# Substitutions in a minibinder against tRNA 2-thiouridine synthesizing protein C

Target, from Pseudoteredinibacter: MSQPSPKNIALICHHSPYGSAKARELIDVALAAAAFDQNVSLIFMGAGVLQLKDGQDPSSIEQKNLGKLLSMLELYDIENIFALDSAIEQFGMKDGSLSAAAKVVDAQNIANWLQEQDICVSL

Starting 68-residue minibinder: QSDESITELYKVILERAEETYKKISKDNPELRKEFKYYLDEAKKNLKIKDFKRALYAIVSLPSLLFYN

In silico complex, binder last:
């Protein structure tokens, strides 16, 4: 009996980690998809890039939340983490505060990546 | 981000979760029962397009596998 083939799934993360459960909900979807053998990529744009902000204070809530996110992504083998260059600039994150786990990409790279995906979802 | 794309995604996840359910050892009846419960809840809520409740059930499935 054959298993279904893995799908390539892109999740577009544009909600701030502050003031809304939607950022967490999309991450939960990504983790569930990966847990069930799908190939998941995360594309952070807009205020979503703030989820990847390195606070530099290891005891801060922001740093602890980022650490938990990165640990879960590593556990589920989610390696394709992209952040839109213009969003990084918009939120003042070109100073090195963006987590090293993310690859900075331009809009054309994102468009090309999304065209190769089986399913693209934003919440 | 249409309802069609979210529905397709959750169906893909649940298709694989159904295969996982078939492989859970019959020697672990509590895990089988709890996994089946959330699997059925996810399918039910997806059918009526209650994506929030479907998601709640869906995210419960991986945690059952990692904590057992």
């Amino acid at each position: 009996m054959s298993q279904p083939s893995p799908k390539n799934i892109a999740l577009i993360c544009h909600h701030s980690p502050y003031g809304s459960a939607k950022a967490r909900e999309l991450i939960d979807v990504a983790l569930a998809a990966a847990a069930f053998d799908q190939n998941v990529s995360l594309i952070f744009m807009g205020a979503g890039v703030l989820q990847l902000k390195d606070g530099q204070d290891p005891s801060s809530i922001e740093q602890k939340n980022l650490g938990k996110l990165l640990s879960m992504l590593e556990l589920y083998d989610i390696e394709n983490i992209f952040a839109l260059d213009s969003a990084i600039e918009q939120f003042g994150m070109k100073d090195g505060s963006l987590s090293a786990a993310a690859k900075v990409v331009d809009a054309q790279n994102i468009a090309n990546w999304l065209q190769e995906q089986d399913i693209c979802v934003s919440l | 981000q249409s309802d069609e794309s979210i529905t397709e995604l959750y169906k893909v996840i649940l298709e694989r979760a159904e295969e996982t359910y078939k492989k859970i050892s019959k020697d672990n009846p509590e895990l089988r029962k709890e996994f089946k419960y959330y699997l059925d809840e996810a399918k039910k809520n997806l059918k009526i397009k209650d994506f929030k409740r479907a998601l709640y059930a869906i995210v419960s499935l991986p945690s059952l596998l990692f904590y057992n």

The site combined a largely nonpolar helical face of the target (V29, A32, A33, A35, F36, L75, Y76) with strand residues including I9, I119 and V121. Charged residues such as E25, D28 and D37 lay among them. The binder met this surface mainly with helices 1 and 3, while helix 2 contributed F35.

All structures and binding effects here were predicted by computation, and none was measured.

## E19V+P62V

In the starting design, binder E19 in helix 1 had no lasting contact with the target, while P62 in helix 3 lay against target A32, A35 and F36. Honestly, the mutant looked like an improvement in predicted binding, and it became the current lead.

V62 kept the proline's partners and added target Y76. V19 reached target Q3, which also formed a hydrogen bond with binder R16. Valine may have filled the nonpolar patch better while restoring a backbone NH to the helix, but either substitution could have supplied the gain.

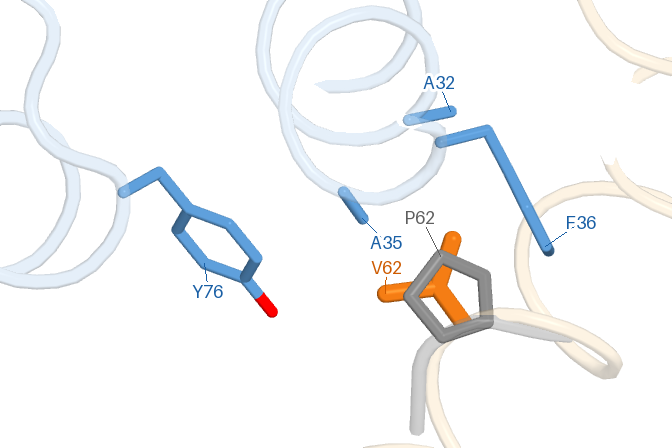
P62V beside target A32, A35, F36 and Y76, with the old side chain gray, the new one orange and target residues blue. In every panel, a dashed line is a polar contact in that particular model; the discussion ignores those that don't recur across predictions.

## R16K+A17L

Binder R16 in helix 1 formed a salt bridge with target D37, hydrogen-bonded to Q3 and leaned on F36, which binder A17 also touched. My read of the prediction was a large loss in affinity.

The variant could not be placed reliably on the target, so its contacts offered no explanation. Lysine keeps the charge but lacks arginine's broad hydrogen-bonding head, and leucine may have crowded F36.

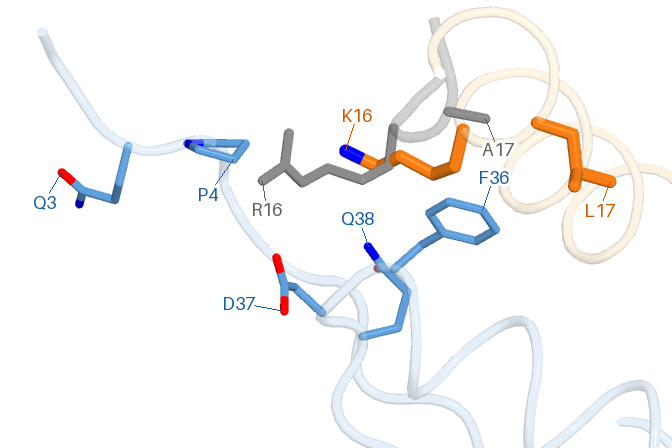
R16K+A17L with target Q3, F36 and D37.

## I13M+V59Y

Binder I13 in helix 1 sat against target A32, A33 and F36, and V59 in helix 3 touched target D28. Predicted binding went down sharply.

M13 kept the same partners, and Y59 hydrogen-bonded to the backbone of D28. However, binder L9 traded target V29 for I119, binder F35 lost target F36, and binder L55 lost target E25. The longer side chains probably disturbed the surrounding fit by more than a hydrogen bond could repay.

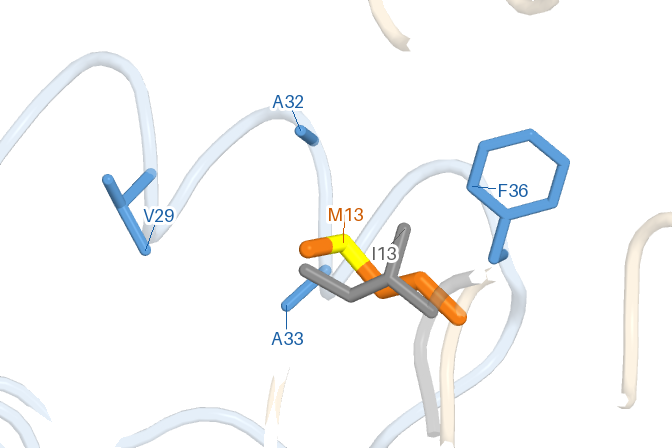
I13M with target V29, A32, A33 and F36.

## S2N+T20V+L65K

Binder S2, in the N-terminal loop, made no persistent contact. T20 in helix 1 only grazed target F36, and L65 in helix 3 rested against it. In this variant, modelled recognition of the target improved, and it became the current lead, with E19V+P62V retained.

N2 stayed free, V20 settled against F36, and K65 kept the ring contact while hydrogen-bonding to the backbone of target A35. Binder L9 gained target I119 as V12 lost it, and binder V59 eased off target D28. Valine plausibly suited the ring better than threonine, and lysine offered both a nonpolar stem and a polar tip, though neither was tested alone.

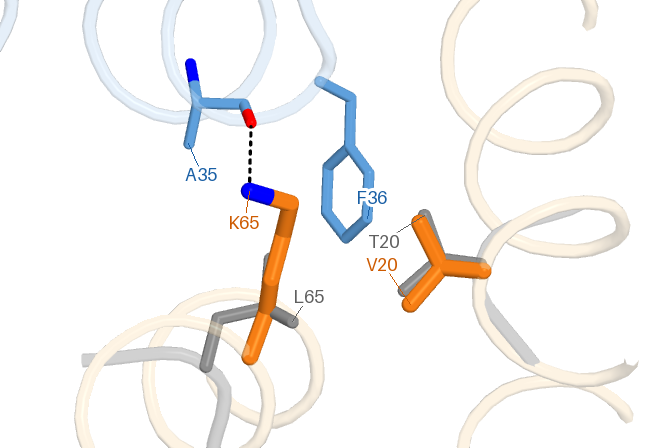
L65K and T20V beside target A35 and F36.

## R16I+V19L+K65L

Binder R16 held the salt bridge to target D37 and touched Q3 and F36. V19 touched target Q3, and K65 engaged target F36 and the A35 backbone. According to the structural model, these substitutions greatly decreased binding.

I16 lay against target P4 and F36, L19 kept Q3, and L65 kept F36. The salt bridge and backbone hydrogen bond were gone, and binder F35 lost target F36. Extra hydrocarbon was apparently a poor exchange for those polar links.

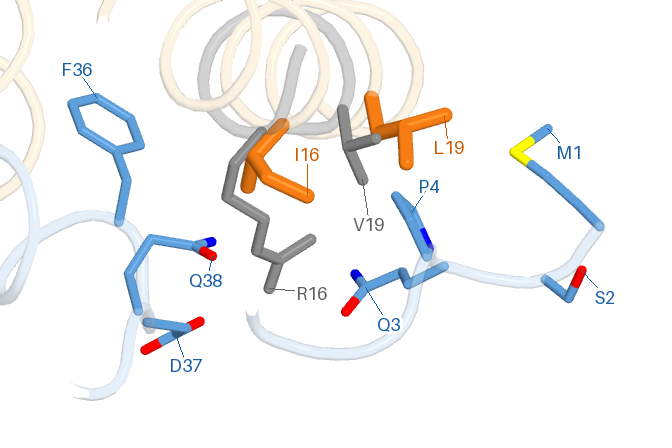
R16I and V19L with target Q3, P4, F36 and D37.

## I6V+A17I+V59S

In binder helix 1, I6 touched target L123 and A17 touched F36, while V59 in helix 3 just brushed D28. Against the target, the combination made for a worse predicted binder.

V6 and I17 kept their partners, but S59 made no stable contact. Binder L55 picked up target D28, and binder L9 lost target I119. A shorter residue at 6 and a bulkier one at 17 may have shifted helix 1.

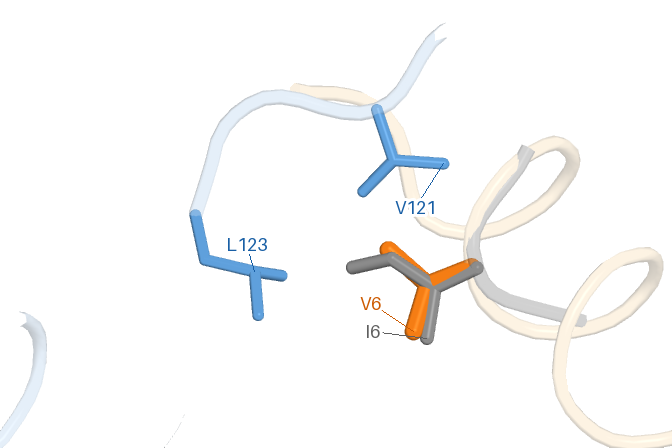
I6V beside target V121 and L123.

## R16S+F35Y+L55M

Binder R16 paired with target D37, F35 in helix 2 met target F36, and L55 in helix 3 lay across target E25 and V29. This mutant looked like a step backward in computed affinity.

S16 touched F36 and hydrogen-bonded to its backbone, but could not replace the salt bridge. Y35 hardly reached F36, while M55 kept the leucine's partners. The lost charge pair and looser aromatic contact were the likelier causes.

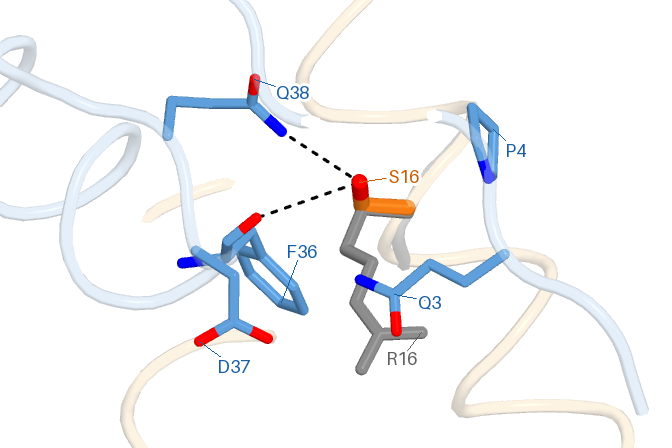
R16S with target Q3, F36 and D37.

## L9P+A17V+F66E

Binder L9 in helix 1 nestled against target I9, I119 and V121. A17 touched target F36, and F66 in helix 3 touched L75. I read the prediction as a loss in affinity.

The binder adopted a different pose, with P9 against target M45, L84, A107 and I110, V17 out of contact and E66 grazing Q115. A proline within a helix and a charge facing leucine could each have undermined the original arrangement.

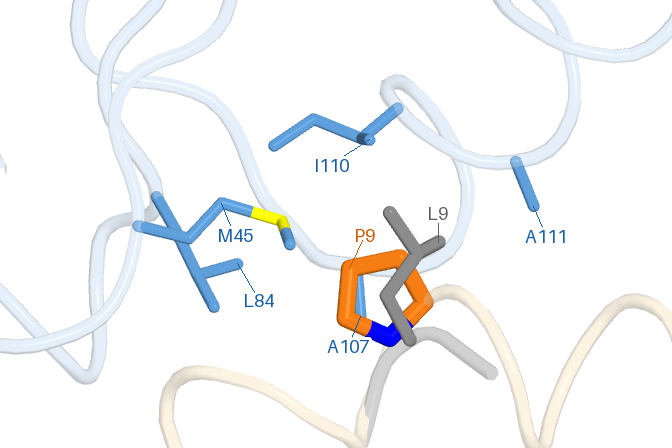
L9P with target M45, L84, A107 and I110, the old binder laid onto the new pose.

## V12T+S60Q

Binder V12 in helix 1 touched target K7 and Q38, while S60 in helix 3 had no regular partner. Predicted binding stayed about where it was, and neither substitution was kept.

T12 retained both neighbors, Q60 remained free, and binder V59 regained target D28. Threonine has nearly valine's shape, and these polar neighbors probably tolerated its hydroxyl.

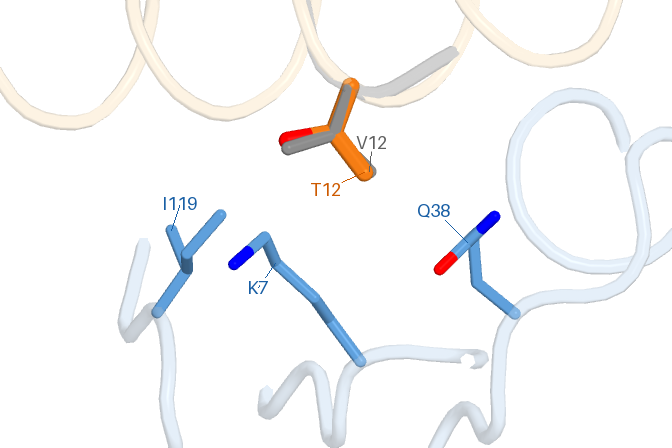
V12T with target K7, Q38 and I119.

## E15D+K22R+L61I

In binder helix 1, E15 grazed target P4 and K22 had no steady partner. L61 in helix 3 lay against target F36. In this variant, computed recognition of the target was poorer than in the current lead.

Neither D15 nor R22 engaged the target. I61 kept F36 and binder V59 gained D28, but binder F35 lost F36 and R16 lost its packing against D37. Even these conservative substitutions seemed to unsettle the fit around the ring.

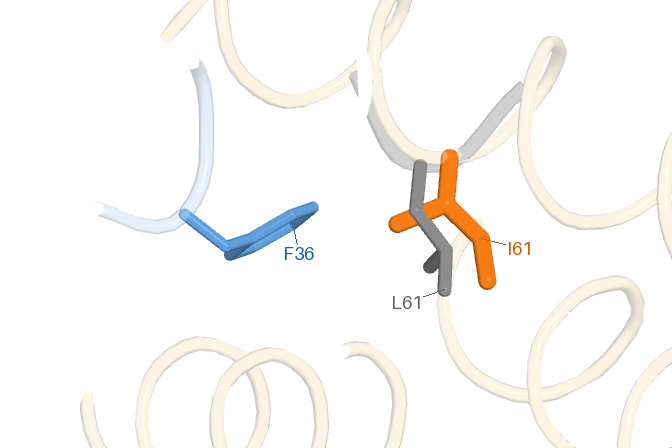
L61I beside target F36.

## Q1M+L9F+L61M

Binder Q1 had no lasting contact in the current lead, L9 sat against target I9, I119 and V121, and L61 touched target F36. The model predicted a large decrease in binding.

M1 and M61 only skimmed target S122 and F36, respectively. F9 reached target V29 and A33 but gave up I119. Binder V12, L55 and I58 gained contacts, while binder I6, Y10 and I13 lost target L123, V29 and A32, respectively. The larger ring may have wedged helix 1 out of position.

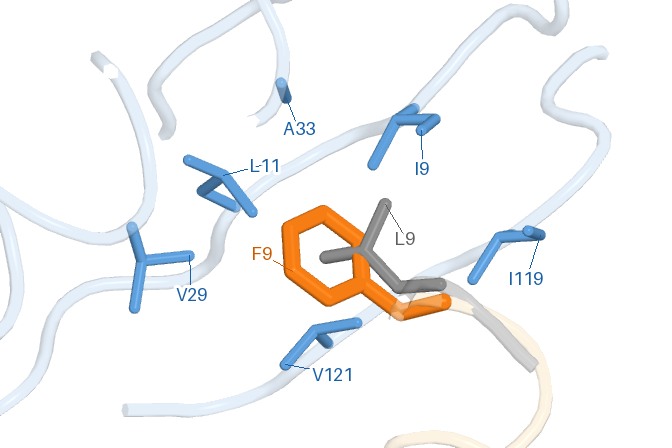
L9F among target I9, V29, A33, I119 and V121.

## S5A+V12T

Binder S5 in helix 1 lightly touched target I119, C120 and V121, and V12 met K7 and Q38. The pair made for an essentially unchanged predicted binder and was not carried forward.

Both new residues kept the old contacts, again suggesting that position 12 accepted a polar group of similar size.

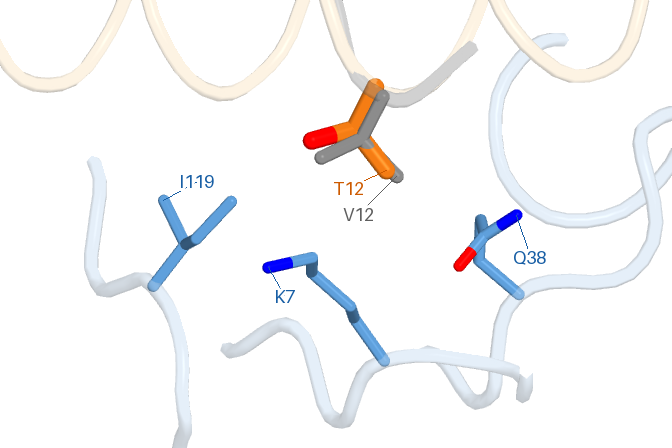
V12T beside target K7, Q38 and I119.

## V19S+V20F

Binder V19 touched target Q3, and V20 touched F36. Honestly, the prediction looked like a wash, and the current lead stood.

S19 only brushed Q3, and F20 made no stable contact. Binder R16 lost its packing against target D37, while V59 gained D28. The two valine contacts therefore seemed dispensable, hinting that positions 62 and 65 mattered more in the earlier gains.

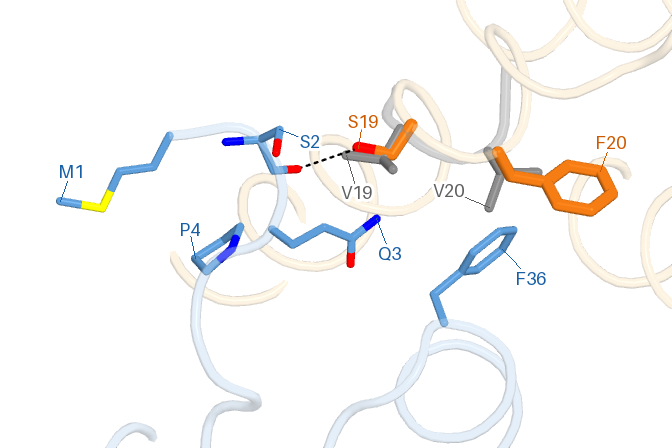
V19S and V20F with target Q3, P4 and F36.

## R16K+A17P+L55V

Binder R16 engaged target Q3, F36 and D37, A17 adjoined F36, and L55 spanned E25 and V29. My read of the model was a severe loss in affinity.

No dependable pose emerged, as with the earlier variant carrying R16K. That cast suspicion on lysine, but proline could also have distorted helix 1, and valine shortened the reach of position 55.

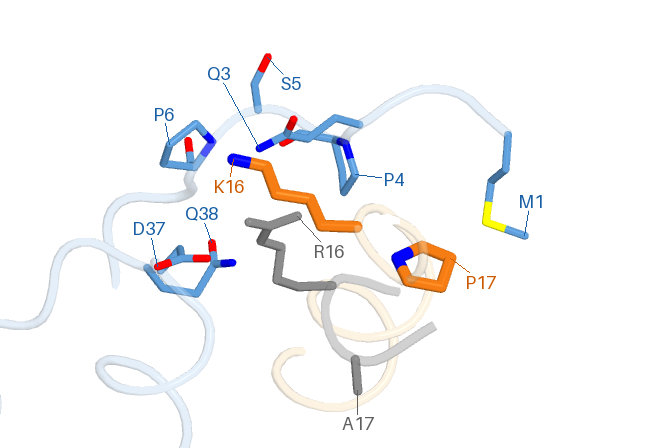
R16K and A17P near target Q3, D37 and Q38, the variant laid onto the earlier design's pose.

## K22F+F35L

Binder K22 had no regular target partner, while F35 met target F36. Predicted binding went down.

Neither F22 nor L35 held a contact, although binder V59 gained target D28. Like tyrosine before it, leucine failed to maintain the contact with F36, suggesting that phenylalanine fitted best here. Any cost of F22 could not be separated out.

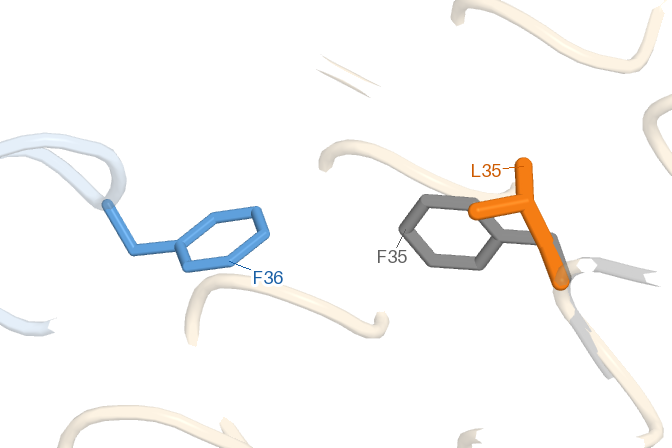
F35L beside target F36.

## E15D+V62P

Binder E15 grazed target P4, and V62 lay against target A32, A35, F36 and Y76. In this variant, modelled recognition was far poorer than in the current lead.

Neither new residue held the target. Binder K65 lost both F36 and the A35 hydrogen bond, and R16 lost its packing against D37. This end of helix 3 had apparently lifted away. Proline did make contact in the starting design, so its effect may depend on context, and aspartate, a poor helix former, may have contributed.

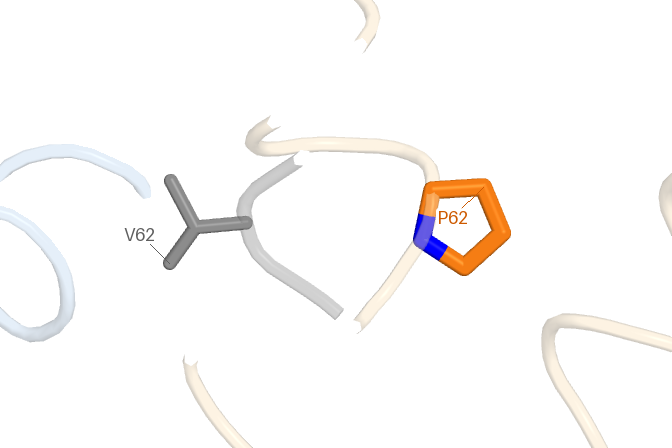
V62P, with the old binder laid onto the new pose and no target residue near enough to draw.

## L9I+L55A

Binder L9 touched target I9, I119 and V121, and L55 covered target E25 and V29. According to the structural model, the pair greatly decreased binding.

I9 of the binder kept the leucine's partners and added target V29, and binder S5 gained target V121. A55 made no lasting contact, and binder R16 lost its packing against target D37. Removing the leucine at 55 was the more obvious cost, although branching at 9 may also have hurt.

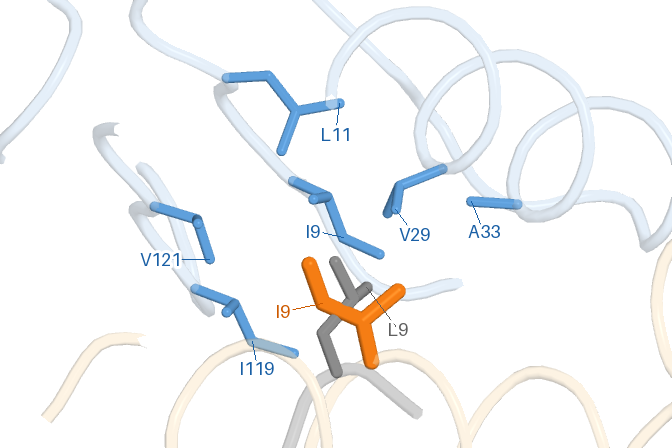
L9I among target I9, V29, I119 and V121.

## The final design and what the target wants

The best design carried S2N+E19V+T20V+P62V+L65K. Its predicted binding was far better than that of the starting design, and its interface was modelled with confidence.

Final sequence: QNDESITELYKVILERAEVVYKKISKDNPELRKEFKYYLDEAKKNLKIKDFKRALYAIVSLVSLKFYN

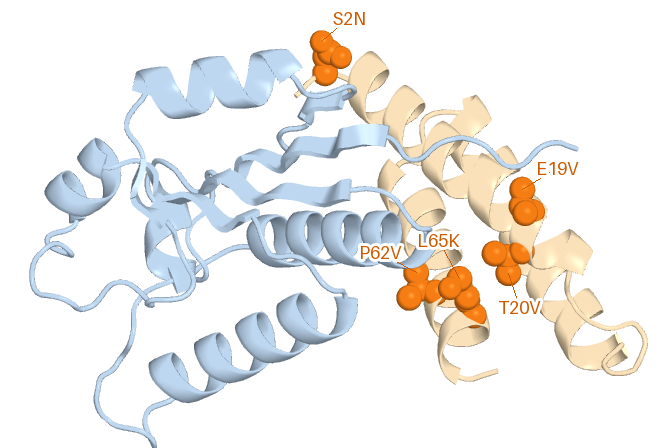
The final complex, with the target pale blue, the binder pale orange and side chains that differ from the start as orange spheres.

The predictions favored a close nonpolar fit around target F36, built from binder I13, a small A17, aromatic F35, L61 and V62, with the valine also reaching target Y76. They favored leucine at binder 9 against the target's strands and at 55 across target E25 and V29, with I6 and F66 covering target L123 and L75. At the rim, they favored arginine at binder 16 for target D37 and lysine at 65 for the A35 backbone. Binder positions 5, 12, 19, 20 and 60 tolerated the substitutions in the variants that left predicted binding unchanged.

Because substitutions always came in groups, these preferences remain inferences. The predictions argued against prolines in the contacting helices, extra bulk at binder 9, 17 or 59, a shorter side chain at 55, and trading the rim's polar links for more hydrocarbon.